Student: How can a binder cover exposed aromatic and aliphatic side chains while satisfying the charged groups and bare backbone around them? That is the problem at this site on a Methyloversatilis protein of the alkyl hydroperoxide reductase/thiol specific antioxidant/Mal allergen family.

The target: MFLLRSLFAALVLMSVPPTMADELRVQAPQALPAGSAAGLAPLLAPYAGKPLLINFWASWCEPCREEIPALAALHARGIRVLTVAVADREADAQRFLGGAGPGLPLAHDRDQKLSRALGVTLLPYSLVLDARHRVVARVEGAQDWTDASVIATLNRLMQ

The starting nanobody: QVQLVETGGGSVQAGDSLTLSCAASERLESLPLIGWYRQVPGKEREPVAALSWSTDSANYADSVEGRFTISRDNAKNTMYLRMSSLKPEDTAVYYCAAWAQLSPSGIRRYWGQGTQVTVSS

Predicted structure:
């Protein structure tokens, strides 16, 4: 009488906790604040005439970290994404992004002058810029960047 | 809502030491980043020191590196800024700050009311 020990390895699906995604808030085109120009000009220069999604994040910010892979997927699909690490050590930001968001451009706002000039008091935070670098949408907090309606809106705004 | 209360400001002479304290209404262990900022009249508020909970690593402004130390006491729910070798250029209002997760989707920055530090020559 042989009892066959069936080891059912339970497939533990490590579900990512649901992120409370805020709505992508579409708005009439609005110029970037004049106070942000000095901090943004070097970051925007490579993107002259091109639409851009700017994401403000930090390596110590859990909801920021959770959305980075989806932002990298957007970037790989041709939606231009620039990440800006806020109030973070450059090495820590680079280390996380290199693993979770390969190919994403990274800039640093260590002293928070840029995020303050833009009124960023919550992370993560995203701005969608049109080809003239006017703000046409924003997200305060995490967003589901894999959502088909979000992607369709981004493609429409970033023509 | 995170409430932060600074104490320990005052007037001192150049070369003196001073320690600022900040009591938090949340457990320090639940605050991913805590820190100190300062503001000189007519200038923007600037970061001075920050301490990441997850790495227990500190970050300092270049102008205070080697002179200032950020620390915490989890049992007292209090963070500190030890300032040594103070200079007249350190004269400012000092603000305690914390970034706190109050929803799954976002982390917000909260400020204390500020405490004045005046360093005389």
């Amino acid at each position: 009488m042989f009892l066959l020990r069936s080891l059912f390895a339970a497939l533990v699906l490590m579900s990512v906790p649901p992120t409370m995604a805020d709505e992508l808030r579409v708005q009439a085109p609005q110029a970037l604040p004049a106070g942000s120009a000095a901090g943004l000009a070097p970051l925007l220069a490579p993107y002259a005439g091109k639409p851009l999604l700017i994401n403000f994040w930090a390596s110590w910010c859990e909801p920021c970290r959770e959305e980075i892979p989806a932002l990298a997927a957007l970037h790989a699909r041709g939606i231009r994404v620039l990440t800006v690490a806020v109030a973070d050590r450059e090495a820590d930001a680079q280390r996380f992004l290199g693993g979770a968001g390969p190919g994403l451009p990274l800039a640093h706002d260590r002293d928070q002058k840029l995020s303050r000039a833009l009124g960023v008091t919550l992370l993560p935070y995203s701005l969608v810029l049109d080809a003239r670098h006017r703000v046409v949408a924003r997200v305060e907090g995490a967003q589901d960047w894999t959502d088909a309606s979000v992607i369709a809106t981004l493609n429409r705004l970033m023509q | 809502q995170v409430q932060l209360v600074e104490t320990g400001g005052g007037s001192v002479q150049a070369g003196d030491s001073l320690t600022l304290s900040c009591a938090a209404s949340e457990r320090l262990e639940s605050l991913p980043l805590i820190g100190w900022y300062r503001q000189v009249p007519g200038k923007e508020r600037e970061p001075v020191a920050a301490l990441s909970w997850s790495t227990d690593s500190a970050n300092y402004a270049d102008s205070v590196e080697g002179r200032f130390t950020i620390s915490r006491d989890n049992a007292k729910n209090t963070m500190y800024l030890r300032m040594s070798s103070l200079k007249p250029e350190d004269t400012a209002v000092y603000y305690c700050a914390a970034w706190a997760q109050l929803s799954p989707s976002g982390i917000r920055r909260y400020w204390g009311q500020g405490t004045q530090v005046t360093v005389s020559s």

Tutor: Every structure and binding effect we discuss is a computational prediction, with nothing measured. Numbering runs sequentially along each chain, without an antibody scheme. Each trial makes one replacement in the best nanobody so far, the working design, and is judged against it.

Student: Binder I107, in CDR3, rests against target C61 and P63, with a backbone hydrogen bond to L123. Should I worry that I107->N might wreck binding?

Tutor: Yes, binding is predicted to worsen greatly. Asparagine keeps the backbone bond but trades target C61 and P63 for W60, and new contacts from binder W99 and Q101 don't compensate. A polar amide probably suits this nonpolar patch poorly.

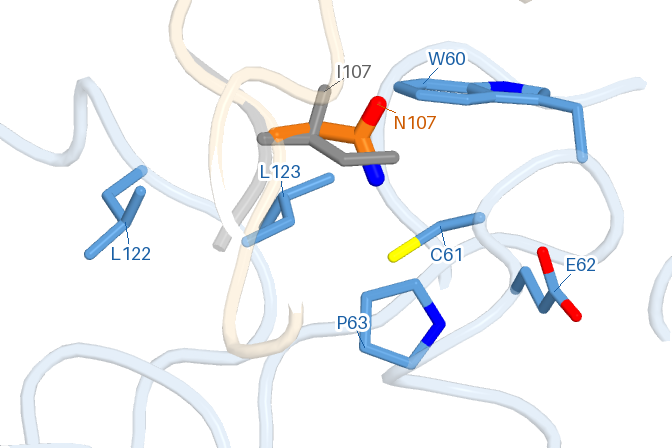
I107->N near target W60, C61, P63 and L123, with the old side chain gray, the new one orange and target residues blue. Dashes in these pictures mark polar contacts in a single prediction; the description keeps to bonds found in a majority of the models.

Student: Would swapping the working design for I107->F, at that same patch, improve binding?

Tutor: No, a large setback is predicted. Phenylalanine retains isoleucine's contacts and adds target W60, so being hydrophobic is apparently insufficient. The rigid ring may fit awkwardly.

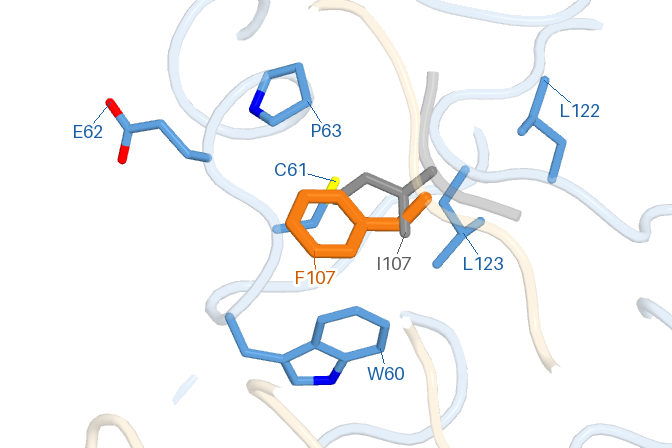
I107->F beside target W60, C61, P63 and L123.

Student: Briefly, what is the expected effect of I107->M?

Tutor: Essentially none is expected, so isoleucine stays. Methionine touches the same target residues as phenylalanine, which suggests that an aliphatic chain fits where a ring struggles.

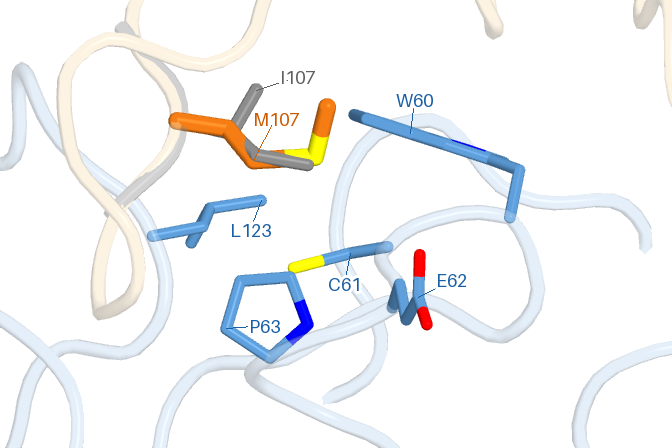
I107->M beside target W60, C61, P63 and L123.

Student: Binder L33, in CDR1, leans on target W60. Assume L33->P is introduced. Is binding predicted to drop?

Tutor: Yes, it's predicted to drop sharply. Proline still meets W60, but binder Y37 and N59 lose their packing against target Q112 and R89, respectively. Its constrained backbone may shift how the nanobody sits.

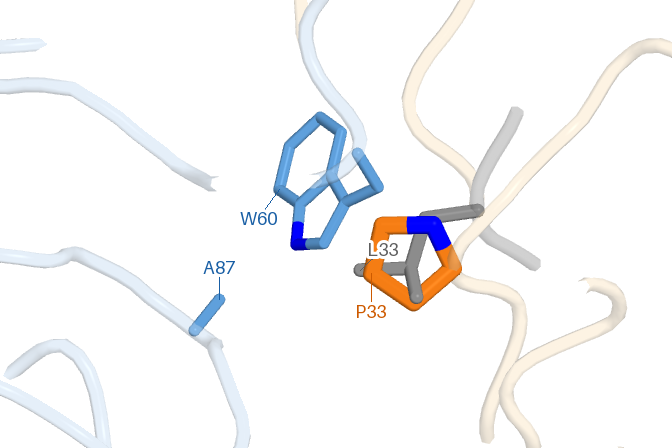
L33->P with target W60 and A87.

Student: Binder W99, in CDR3, lies against target W60 and L123. Is W99->V cause for concern?

Tutor: Yes, predicted binding is far worse. The variant can't be placed reliably on the target, so its contacts are unknown. Valine is plausibly too small to span the surface that tryptophan covers.

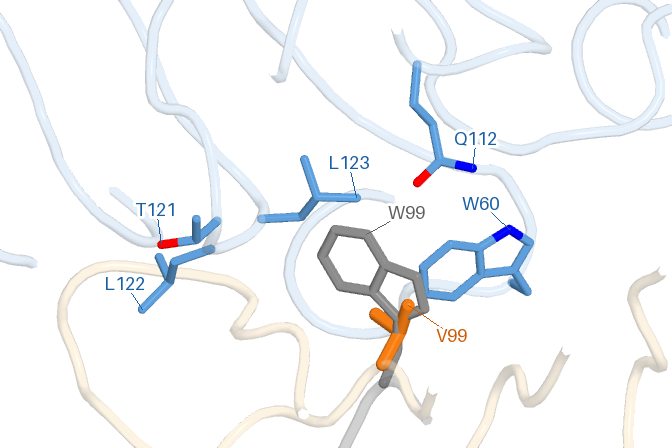
W99->V laid onto the earlier design's pose, with target W60, L122 and L123.

Student: Binder R108, also in CDR3, contacts target L122. Would R108->M be an upgrade?

Tutor: No, it's predicted to be a lateral change. Methionine only grazes target T121 and L122, so neither arginine's charge nor its packing seems essential.

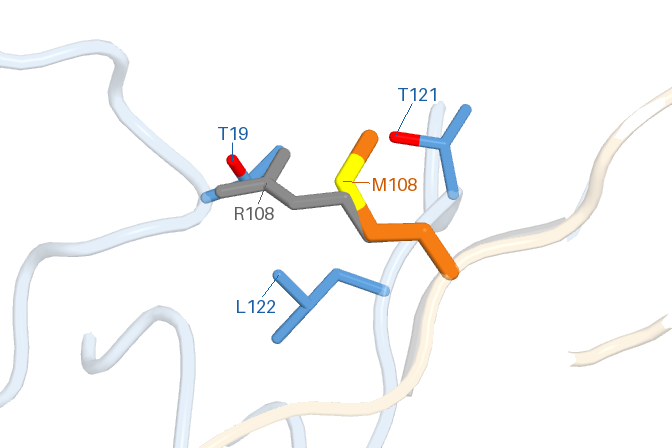
R108->M near target T121 and L122.

Student: Binder S105, in CDR3, hydrogen-bonds to the backbone of target M20 and sits against A142, pairing backbone to backbone with it. What should I expect from S105->R?

Tutor: It's expected to enhance binding, and it joins the working design. Arginine keeps both A142 interactions and loses the M20 bond, while binder Q101 gains contact with target P63. These contacts don't clearly explain the gain.

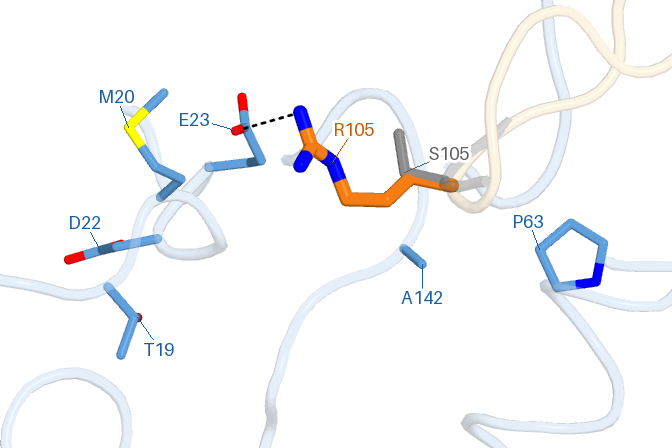
S105->R among target M20, D22, E23 and A142.

Student: Next door, binder G106 brushes target P63, L122, L123 and P124. With G106->A, does predicted binding fall?

Tutor: No, it's predicted to rise, so the working design now carries R105 and A106. Alanine lightly touches target P63, L122, L123 and G141. Binder Q101 leaves target P63, and binder N59 loses a hydrogen bond to target R110. The benefit may come from alanine restricting a flexible loop, though the contacts can't establish that.

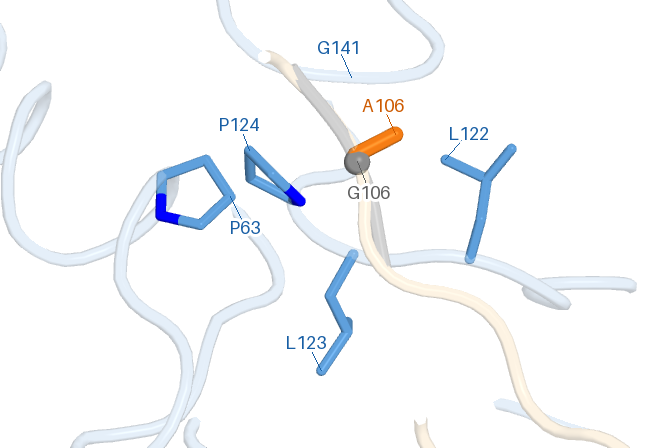
G106->A among target P63, L122, L123, P124 and G141.

Student: Binder I34, in CDR1, has no lasting target contact. Should I fear damage from I34->V?

Tutor: No, it seems to leave predicted binding alone. Valine makes no steady contact either, and the slight trim is apparently tolerated.

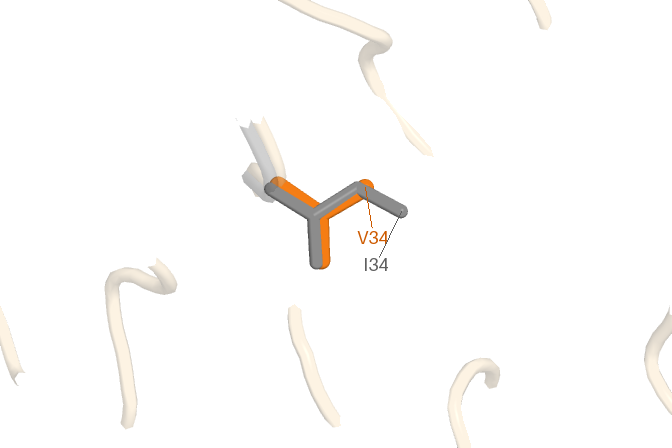
I34->V, with no target residue close enough to draw.

Student: Binder S52, in CDR2, just skims target W60. Would switching to S52->V help?

Tutor: No, the prediction is a sideways move. Valine settles against W60, but binder R108 loses its packing with target L122, perhaps offsetting that gain.

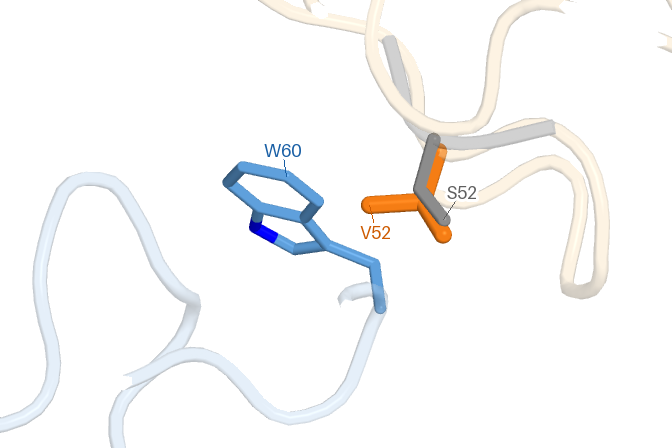
S52->V beside target W60.

Student: Binder P32, in CDR1, rests on target W60. In short, what does P32->Y do?

Tutor: It's expected to diminish binding. Tyrosine touches target W60 and E62. Binder R109 gains a backbone hydrogen bond with target T121, while binder R108 comes off target L122. The added bulk, or the loss of proline's rigidity, may disturb the fit.

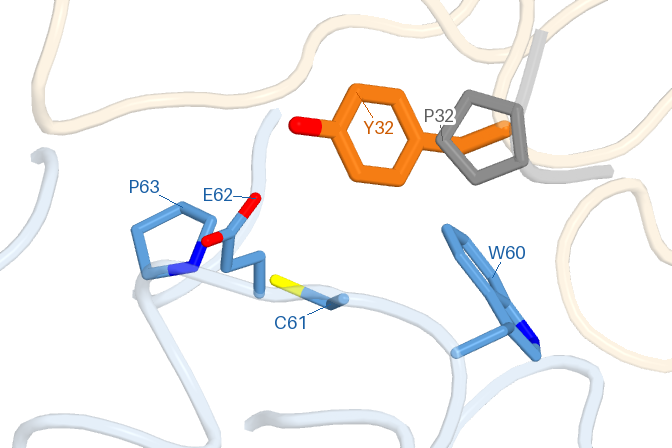
P32->Y near target W60, C61, E62 and P63.

Student: Binder Q101, in CDR3, now has no consistent target contact. Assuming Q101->F, is binding predicted to decline?

Tutor: No, it's predicted to stay level. Phenylalanine reaches target P63, and binder R105 gains packing and a salt bridge with target D22. Why these additions bring no benefit is unclear.

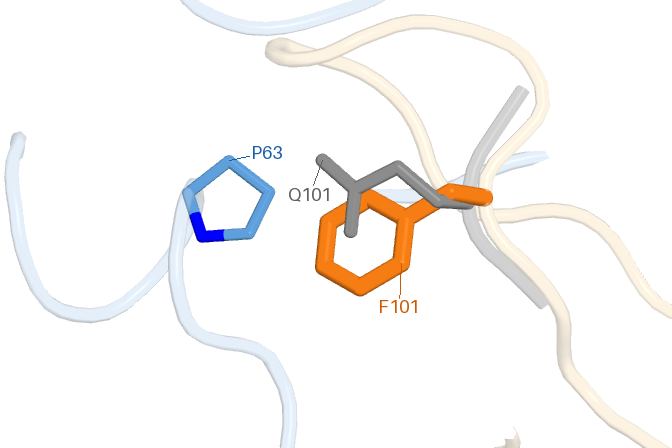
Q101->F beside target P63.

Student: Binder S57, in CDR2, lies against target R89. Should S57->G worry me?

Tutor: No, modelled binding is about the same. Glycine hardly reaches R89, and binder W99 loses a contact with target L122 that appeared alongside A106. Neither contact seems decisive.

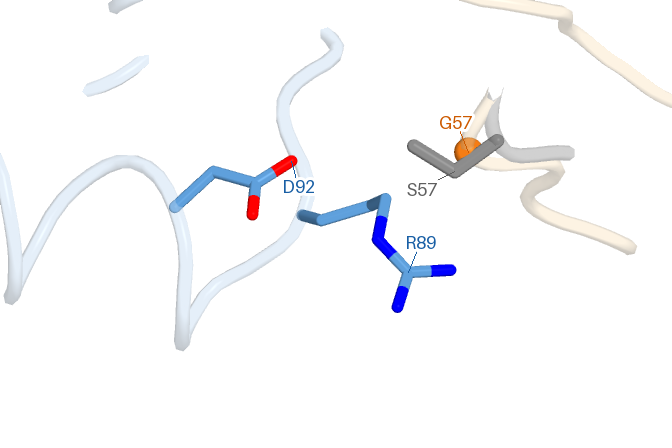
S57->G near target R89 and D92.

Student: Back at binder P32, on target W60, would P32->W improve on the working design?

Tutor: No, it's a large predicted setback. Tryptophan touches target W60 and E62, with the same shifts at binder R108 and R109 as tyrosine. That the larger ring fares worse suggests limited room.

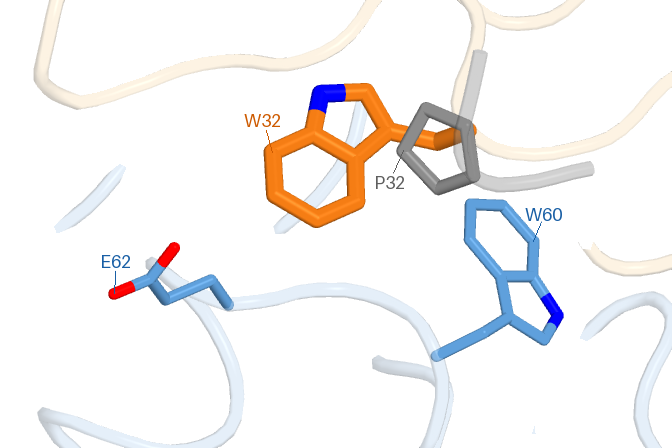
P32->W beside target W60 and E62.

Student: Binder A58, in CDR2, makes only glancing contact with target R89. What is the forecast for A58->T?

Tutor: No real effect on binding is expected. Threonine's contact is equally faint, so this position is probably peripheral.

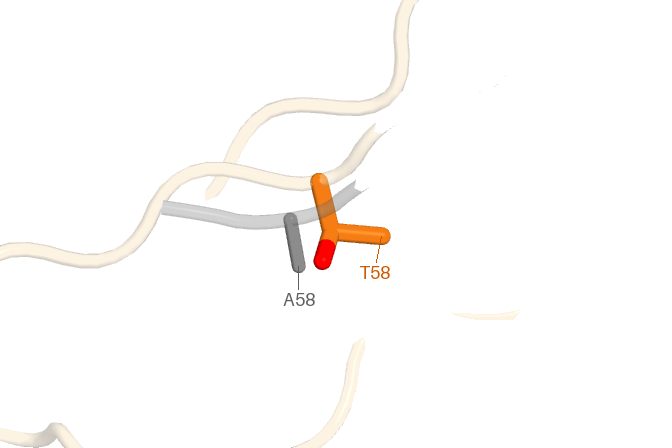
A58->T, with no target residue near enough to show.

Student: Suppose S57->L replaces the binder serine beside target R89. Is binding predicted to weaken?

Tutor: Before that in the sequence of trials comes R105->P. In the working design, binder R105 packs against target E23 and A142, forms a salt bridge with E23, and hydrogen-bonds to the A142 backbone through both its backbone and its side chain.

Student: Then assume R105->P. Is binding predicted to drop?

Tutor: Yes, a drop is predicted. Only the backbone pairing with target A142 survives, and binder W99 loses target L122. Losing arginine's side-chain interactions is a likely cause, though proline may also strain the loop.

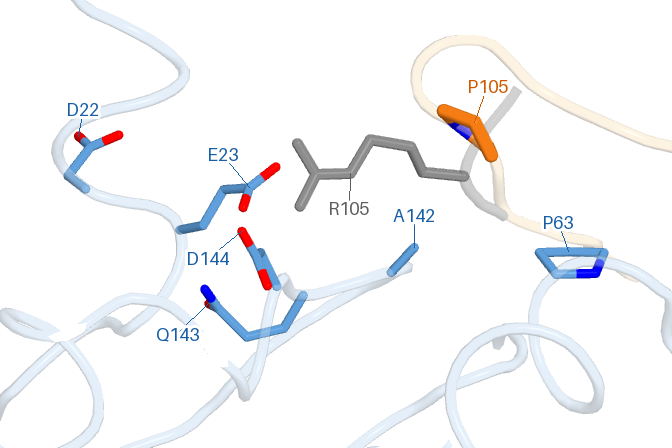
R105->P among target D22, E23 and A142.

Student: And S57->L, where the serine meets target R89? Might that spoil binding?

Tutor: No, it's predicted to leave binding much as it is. Leucine still lies against R89, while binder W99 loses target L122. With serine, glycine and leucine faring alike, this position seems permissive.

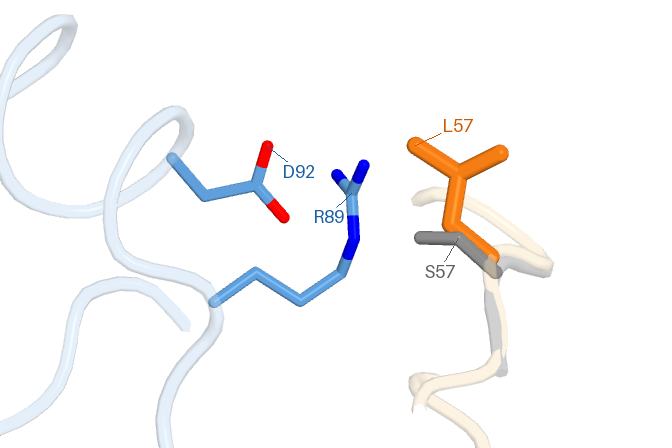
S57->L near target R89 and D92.

Student: Which design comes out best overall?

Tutor: The one carrying S105->R and G106->A. It is predicted to bind better than the start, and its interface is modelled with confidence.

Its sequence: QVQLVETGGGSVQAGDSLTLSCAASERLESLPLIGWYRQVPGKEREPVAALSWSTDSANYADSVEGRFTISRDNAKNTMYLRMSSLKPEDTAVYYCAAWAQLSPRAIRRYWGQGTQVTVSS

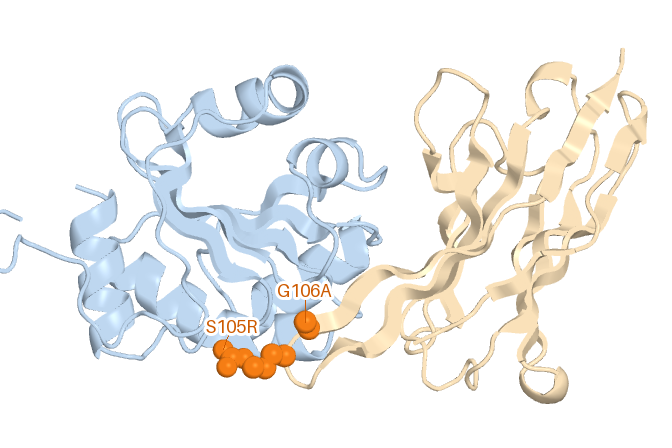
The whole final complex, with the target pale blue, the binder pale orange, and the side chains from S105->R and G106->A as orange spheres.

Student: So what does this target want from a binder?

Tutor: The predictions favor a closely fitted nonpolar center. That means a large aromatic at binder 99 against target W60, L122 and L123, and isoleucine or methionine at binder 107 against target C61 and P63. They also favor keeping binder P32 and L33 on target W60.

CDR3 pairs its backbone with target L123 and A142, and does best with arginine at 105, within reach of target E23, and alanine over glycine at 106. Around this center, binder Y37 and R109 hydrogen-bond to target Q112, binder E44 and R45 engage target R116, and binder P47 rests on target D111, although no trial tests those binder positions. The replacements tried at binder 34, 52, 57, 58, 101 and 108 make little predicted difference.

The predictions argue against large rings at binder 32, asparagine or phenylalanine at 107, shrinking 99 to valine, and proline at 33 or 105. At this site they appear to reward side chains that fit more than side chains that simply touch more of the target.